# Design review of a minibinder against a bacterial Dabb family protein

The target was a bacterial Dabb family protein with this sequence: MLSHIVLFWLKPELTETEVQAFREGLEALKTIPTTRGVYIGTPAPTAPRPVIDTSYSIGITVLFDSIADHDAYQVHPAHQGFLKRFGNCWSKVLIYDFM

The starting minibinder had this sequence: SLFERFKERLIEEFAREANRILREQIEAAGGLTEEQEQELRDIAQYIIETFKRAAEYVDSERELERTFRIFIRNARAVLGEEARELAEENARNR

Structure prediction before any mutation:
């Protein structure tokens, strides 16, 4: 089981409509058949703690059965289309892959 | 080992099939510029390299064959969609 975690810092000049389109673009990744699960959200309202980083705009968790399924996801047309359409929307991105 | 030899052969076959798909898509689109064809070749090479890396983490013939089929389907879809978009750009710019 591979956990693929991506945190996006969206550019501040994006309009509310552009942010919603970005969120919907992430939702479309749920159609990719090699994923075990796709979960999208914003910083949760858990009690503040110094070790909790809430500075990102939106995050996505993608679960895979294998690295090979992750790599198939990376080259899938829905993922490539997402990068092409939305790749200029963030100023920063962090990725954590763990198994 | 027999499995590692099988893996090497399948990686070579993947590259051949991906390049065959590339040529088919370039021909089907028709009228692509050399720069547009190079864009498609770069995409095909990225997919080939990604399959090679994915294969490093596969430890059975069954899973490697499954991975191969998935990657071929994705390669056909990605190259076809990009070739069609490039052809549409040419029609708009004419």

Every structure and every change in binding described here was computed, and none was measured.

## Round 1: Y57V

Predicted affinity after Y57V stood far below that of the starting design. Tyr57, on the binder's second helix, had rested against target Ile67, and with valine there the binder could not be placed reliably on the target. Valine is hydrophobic but short, so it may have lacked the reach to cover Ile67. The starting design remained the current lead.

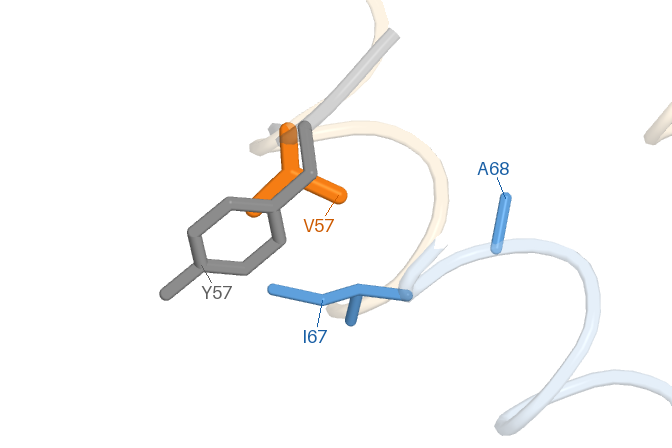
Y57V beside target Ile67 and Ala68, with the old side chain in gray, the new one in orange and target residues in blue. Only one of the repeated predictions is pictured each time, with dashes for its possible hydrogen bonds; the text follows the consensus of the predictions, so the two can differ.

## Round 2: N74S

The effect of N74S on predicted binding was favorable. Asn74, on the binder's third helix, had formed a hydrogen bond to the backbone of target Ala72 and touched target Val75, His76 and Pro77. Serine kept only the contact with Val75.

The lost contacts did not explain the gain. One possibility is that space here was tight, and a smaller side chain let the helix settle more comfortably against the target. N74S was carried forward.

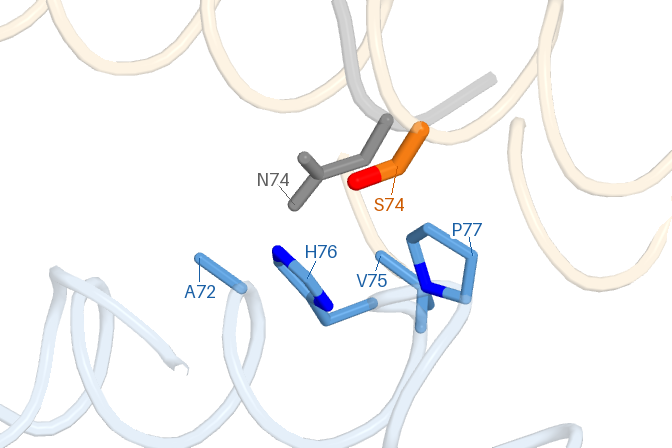
N74S with target Ala72, Val75, His76 and Pro77.

## Round 3: Y57L

Y57L, compared with the current lead, produced much looser modelled binding. Leucine on the binder's second helix still met target Ile67, as tyrosine had, so a hydrophobic contact there was not sufficient in itself. Together with the valine result, this suggested that the length or broad aromatic face of tyrosine mattered. The binder kept Tyr57.

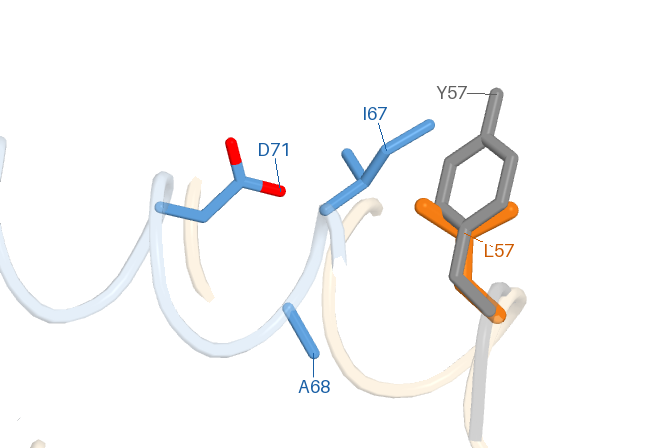
Y57L near target Ile67, Ala68 and Asp71.

## Round 4: R66N+V78W

For the R66N+V78W variant, the computed verdict was a severely impaired binder. Both replacements lay on the third helix. Binder Arg66 had formed a salt bridge with target Asp69, whereas the shorter, neutral asparagine found no lasting partner. Binder Val78 had lain against target Pro77 and Gln80, and tryptophan kept Gln80 but exchanged Pro77 for Val75.

The missing charge pair, the bulky ring or both could have been responsible, and this round could not separate them. Neither replacement was kept.

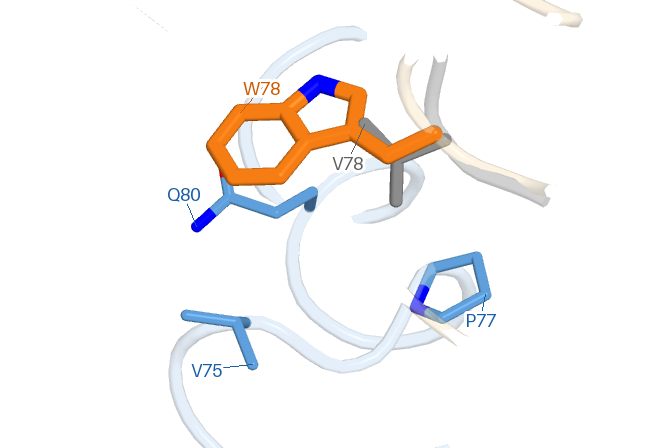
V78W with target Val75, Pro77 and Gln80.

## Round 5: T50H

Expected affinity after T50H fell far below that of the current lead. Thr50, on the binder's second helix, had sat against target Asp71 and Val75. Histidine made a hydrogen bond to Asp71 and touched target Gln74 and Val75, while binder Arg53 gained a salt bridge to Asp71.

These added contacts gave no clear reason for the loss. The larger ring may have disturbed the fit of the helix, or buried polar atoms at a cost that the new bonds did not repay. Thr50 stayed.

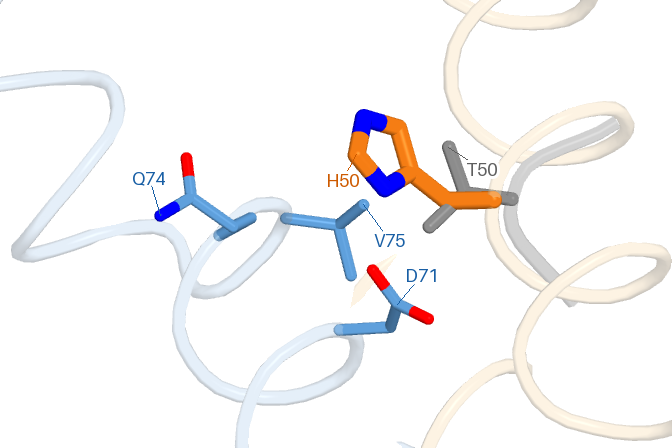
T50H beside target Asp71, Gln74 and Val75.

## Round 6: I70Y

I70Y had a favorable effect on modelled binding. Ile70, on the binder's third helix, had touched Thr34 in a target loop. Tyrosine held that contact and also reached the neighboring Pro33.

Aromatic rings often pack well against proline, and the wider coverage of this loop was a plausible source of the improvement. I70Y joined N74S in the current lead.

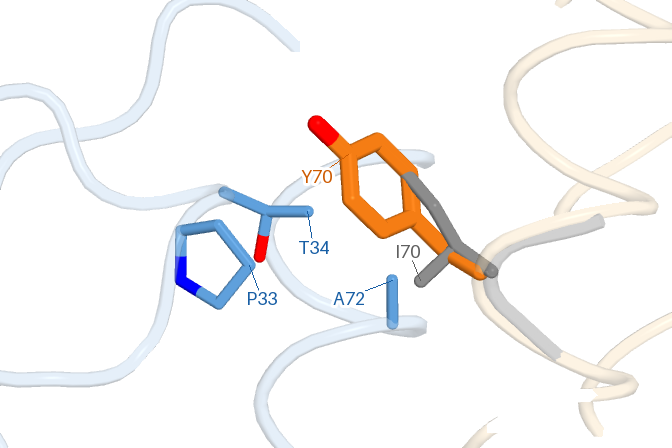
I70Y with target Pro33, Thr34 and Ala72.

## Round 7: R66N

R66N on its own gave much looser predicted binding than the current lead. It removed the positive charge through which binder Arg66 had paired with target Asp69, and no dependable arrangement of the complex emerged.

Asparagine can form hydrogen bonds but has neither the charge nor the reach of arginine. Its effect alone suggested that it had contributed to the loss in round 4, although that left the effect of V78W unknown. Arg66 was retained.

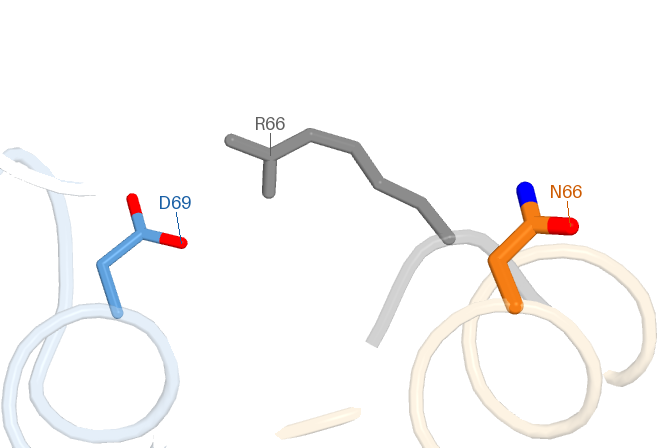
R66N and target Asp69.

## Round 8: S74F

The S74F variant was predicted to be a greatly impaired binder. Ser74 on the third helix had touched target Val75, but with phenylalanine the binder's position became uncertain. Since serine had already outperformed the larger asparagine, a likely reading was that a rigid ring could not fit so close to the target. Ser74 stayed in the current lead.

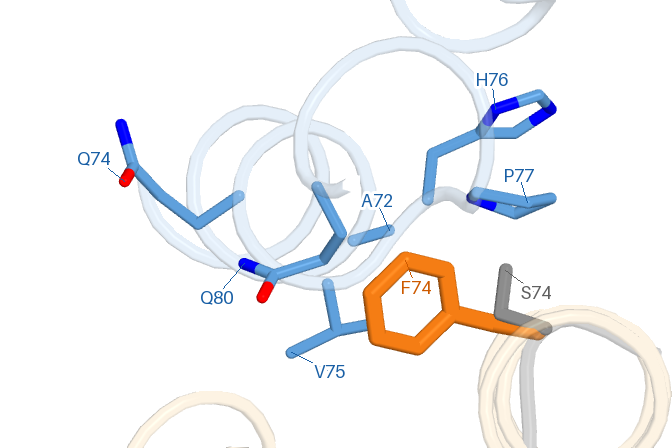
S74F laid onto the earlier design's pose, near target Ala72, Val75, His76 and Pro77.

## Round 9: E56S+R73E

Computed affinity after E56S+R73E stood above that of the current lead. Neither Glu56 on the binder's second helix nor Arg73 on its third had a persistent contact with the target, and neither new side chain made one.

Direct contacts therefore did not explain the result. The pair made the binder slightly more negative and may have altered longer-range electrostatics or interactions within the binder. Neither replacement could be credited separately, and both were carried forward alongside N74S and I70Y.

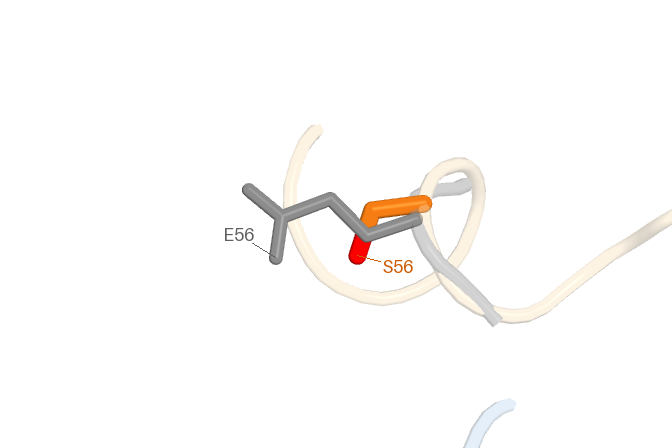
E56S on the binder, with no target residue close enough to be drawn.

## Round 10: R66S

The effect of R66S on computed binding was strongly detrimental. The small, neutral serine could not reproduce the salt bridge from the binder's third helix to target Asp69, and the variant had no well-defined placement. Two different neutral polar residues had now fared badly here, which pointed to a need for arginine's charge, its length or both. The current lead was unchanged.

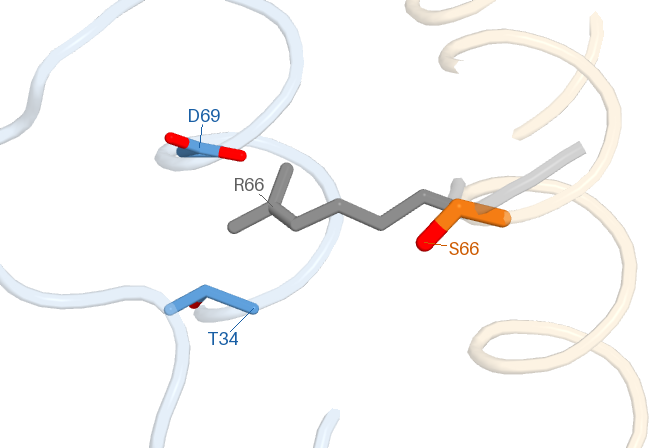
R66S with target Thr34 and Asp69.

## Round 11: A54V+E85Y

A54V+E85Y, set against the current lead, produced far looser predicted binding. Ala54, on the binder's second helix, had nestled against target Ala68 and Asp71, while Glu85 on its third helix had formed a salt bridge with target Lys84. The variant's complex was too uncertain to reveal new contacts.

Branched valine may have crowded a space suited to a methyl group, and tyrosine removed the charge that had complemented the lysine. The loss could not be assigned to either, and both were dropped.

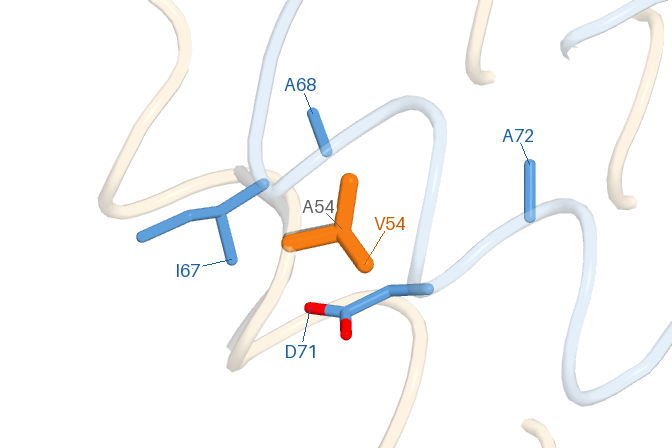
A54V laid onto the earlier design's pose, with target Ile67, Ala68, Asp71 and Ala72.

## Round 12: S74W

For S74W, the modelled verdict was a much poorer binder. Tryptophan put the largest side chain where binder Ser74 had fitted against target Val75, and no trustworthy binding geometry was found. This echoed phenylalanine and strengthened the inference that this part of the third helix had little room to spare. Serine was kept.

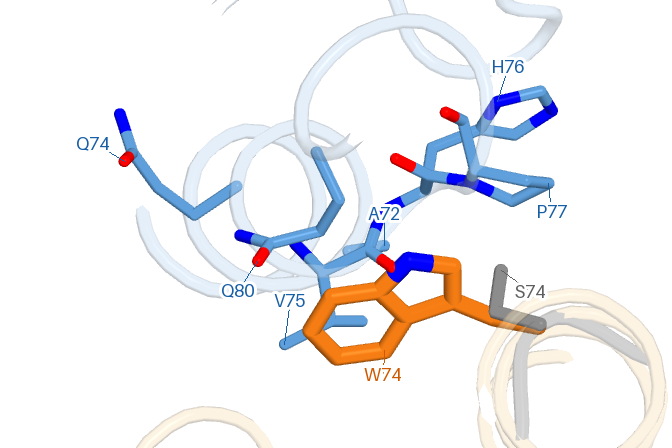
S74W superimposed on the earlier design's pose, near target Ala72, Val75, His76 and Pro77.

## Round 13: A54D

Predicted affinity after A54D lay far below that of the current lead. The methyl group of binder Ala54 had contacted target Ala68 and Asp71, whereas the aspartate variant could not be positioned with confidence. A carboxylate here would probably be partly buried beside the negative Asp71, adding repulsion and the cost of shedding water to its extra bulk. The replacement was discarded.

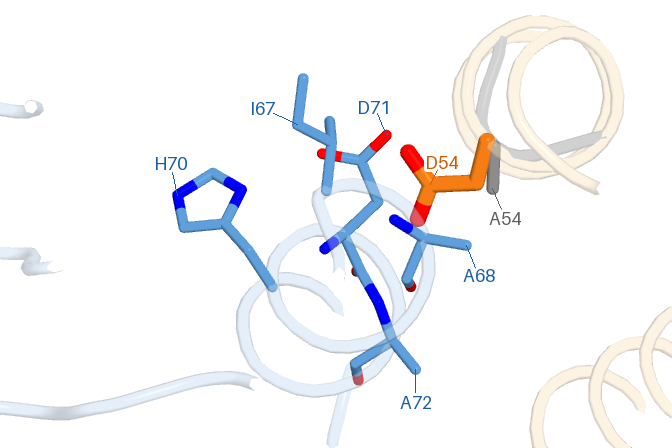
A54D laid onto the earlier design's pose, with target Ile67, Ala68, His70, Asp71 and Ala72.

## Round 14: A54E

A54E had a large detrimental effect on expected binding. In place of alanine's close fit against target Ala68 and Asp71, there was again no reliable interface to inspect. Glutamate is longer and more flexible than aspartate, but that freedom apparently offered no escape. Because both acids add size as well as charge, the two causes could not be told apart. The binder kept Ala54.

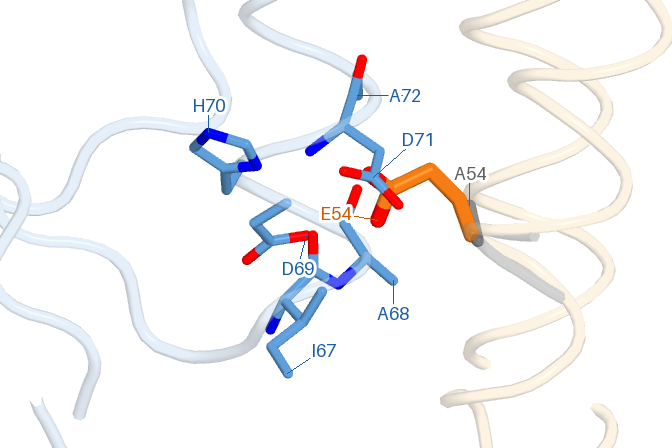
A54E superimposed on the earlier design's pose, beside the target stretch from Ile67 to Ala72.

## Round 15: A54H+Y57V

A54H+Y57V gave much weaker modelled binding than the current lead. The pair altered adjacent turns of the binder's second helix, where Ala54 had met target Ala68 and Asp71 and Tyr57 had covered target Ile67. How the variant would sit on the target was unresolved.

Histidine may have been too large for the site, but Y57V had already been damaging alone in round 1, so this result said little about histidine itself. Neither replacement was adopted.

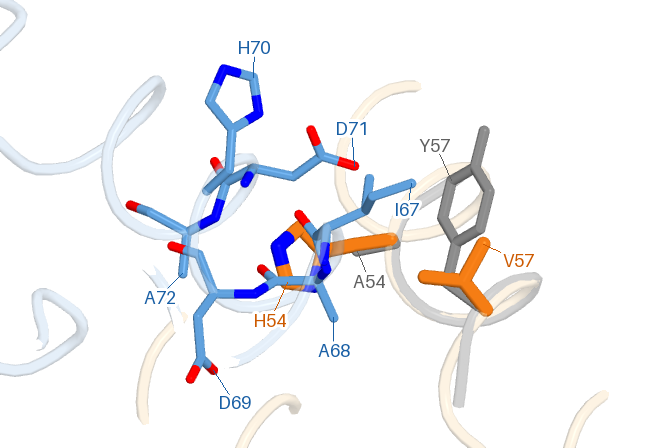
A54H+Y57V laid onto the earlier design's pose, beside target residues Ile67 through Ala72.

## Round 16: A54L+Y57F

The A54L+Y57F variant was computed to be a badly impaired binder. Its placement was unreliable, so the earlier contacts with target Ile67, Ala68 and Asp71 could not be followed.

Phenylalanine preserved the ring of binder Tyr57 and removed only the hydroxyl, while leucine added considerable bulk at binder position 54. Crowding by leucine was thus a reasonable suspicion, but Y57F was never tested alone and a role for the hydroxyl remained possible. Both were set aside.

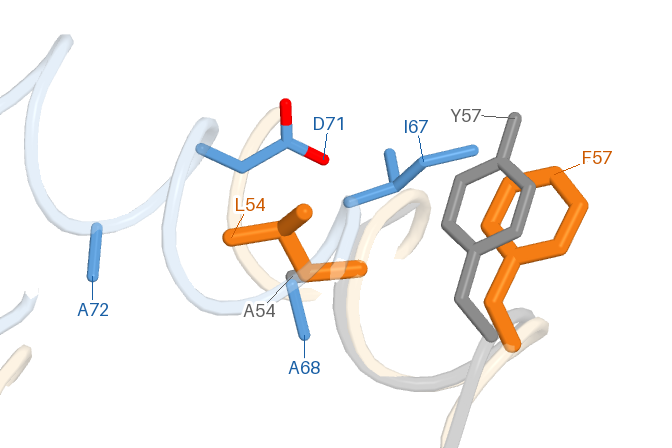
A54L+Y57F superimposed on the earlier design's pose, with target Ile67, Ala68, Asp71 and Ala72.

## Round 17: A54L+E82K

Modelled affinity after A54L+E82K stood far below that of the current lead, and no convincing complex was obtained. Leucine again replaced the binder alanine facing target Ala68 and Asp71. On the third helix, binder Glu82 had formed a salt bridge with target Lys84, and lysine would be expected to turn that attraction into repulsion.

Both variants containing A54L fared poorly, consistent with crowding, but the charge reversal could also have accounted for this loss. Neither replacement was carried forward.

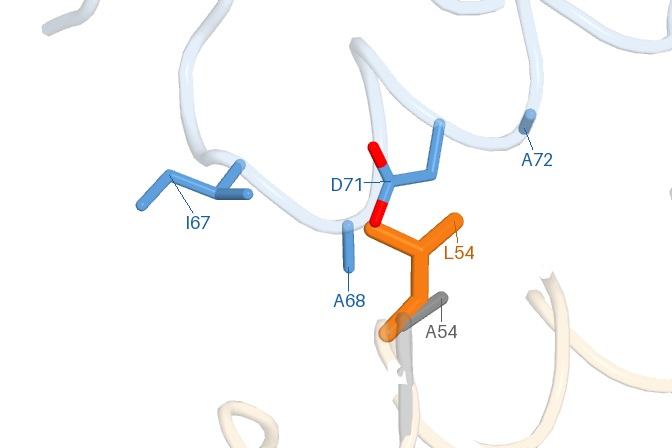
A54L laid onto the earlier design's pose, near target Ile67, Ala68, Asp71 and Ala72.

## The final design and what the target wants

The best design was the lead from round 9, carrying E56S+I70Y+R73E+N74S. It was predicted to bind far better than the starting design, and its interface was modelled with confidence.

Its sequence was: SLFERFKERLIEEFAREANRILREQIEAAGGLTEEQEQELRDIAQYIIETFKRAASYVDSERELERTFRYFIESARAVLGEEARELAEENARNR

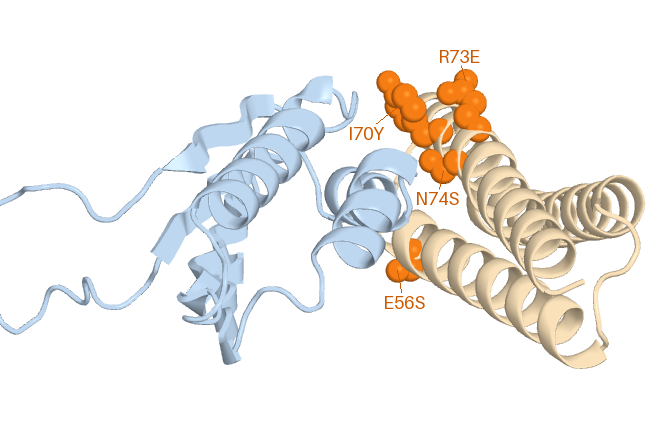
The whole final complex, with the target in pale blue, the binder in pale orange and the side chains that differ from the start as orange spheres.

The predictions favored a largely hydrophobic binder face laid along the target from Ile67 to Gln80. Binder Tyr46, Ile47, Thr50, Phe71 and Ser74 gathered around target Val75, while binder Ala77 and Val78 covered target Pro77. Salt bridges flanked this patch, from binder Arg66 to target Asp69 and from binder Glu82 and Glu85 to target Lys84. The case for a long, positive residue at 66 rested on single replacements. Binder positions 78, 82 and 85 were changed only in paired replacements, and 46, 47, 71 and 77 were never varied, so their preferences were less certain.

Where the binder approached the target closely, the predictions favored small side chains: alanine at 54, serine at 74, and threonine over histidine at 50. They favored tyrosine at 57 against target Ile67 and at 70 against target Pro33 and Thr34. Binder Ser56 and Glu73 were favored as a pair, for reasons the contacts did not reveal. The predictions argued against aromatic bulk at 74, acids and probably other larger residues at 54, valine or leucine at 57, and short neutral residues at 66.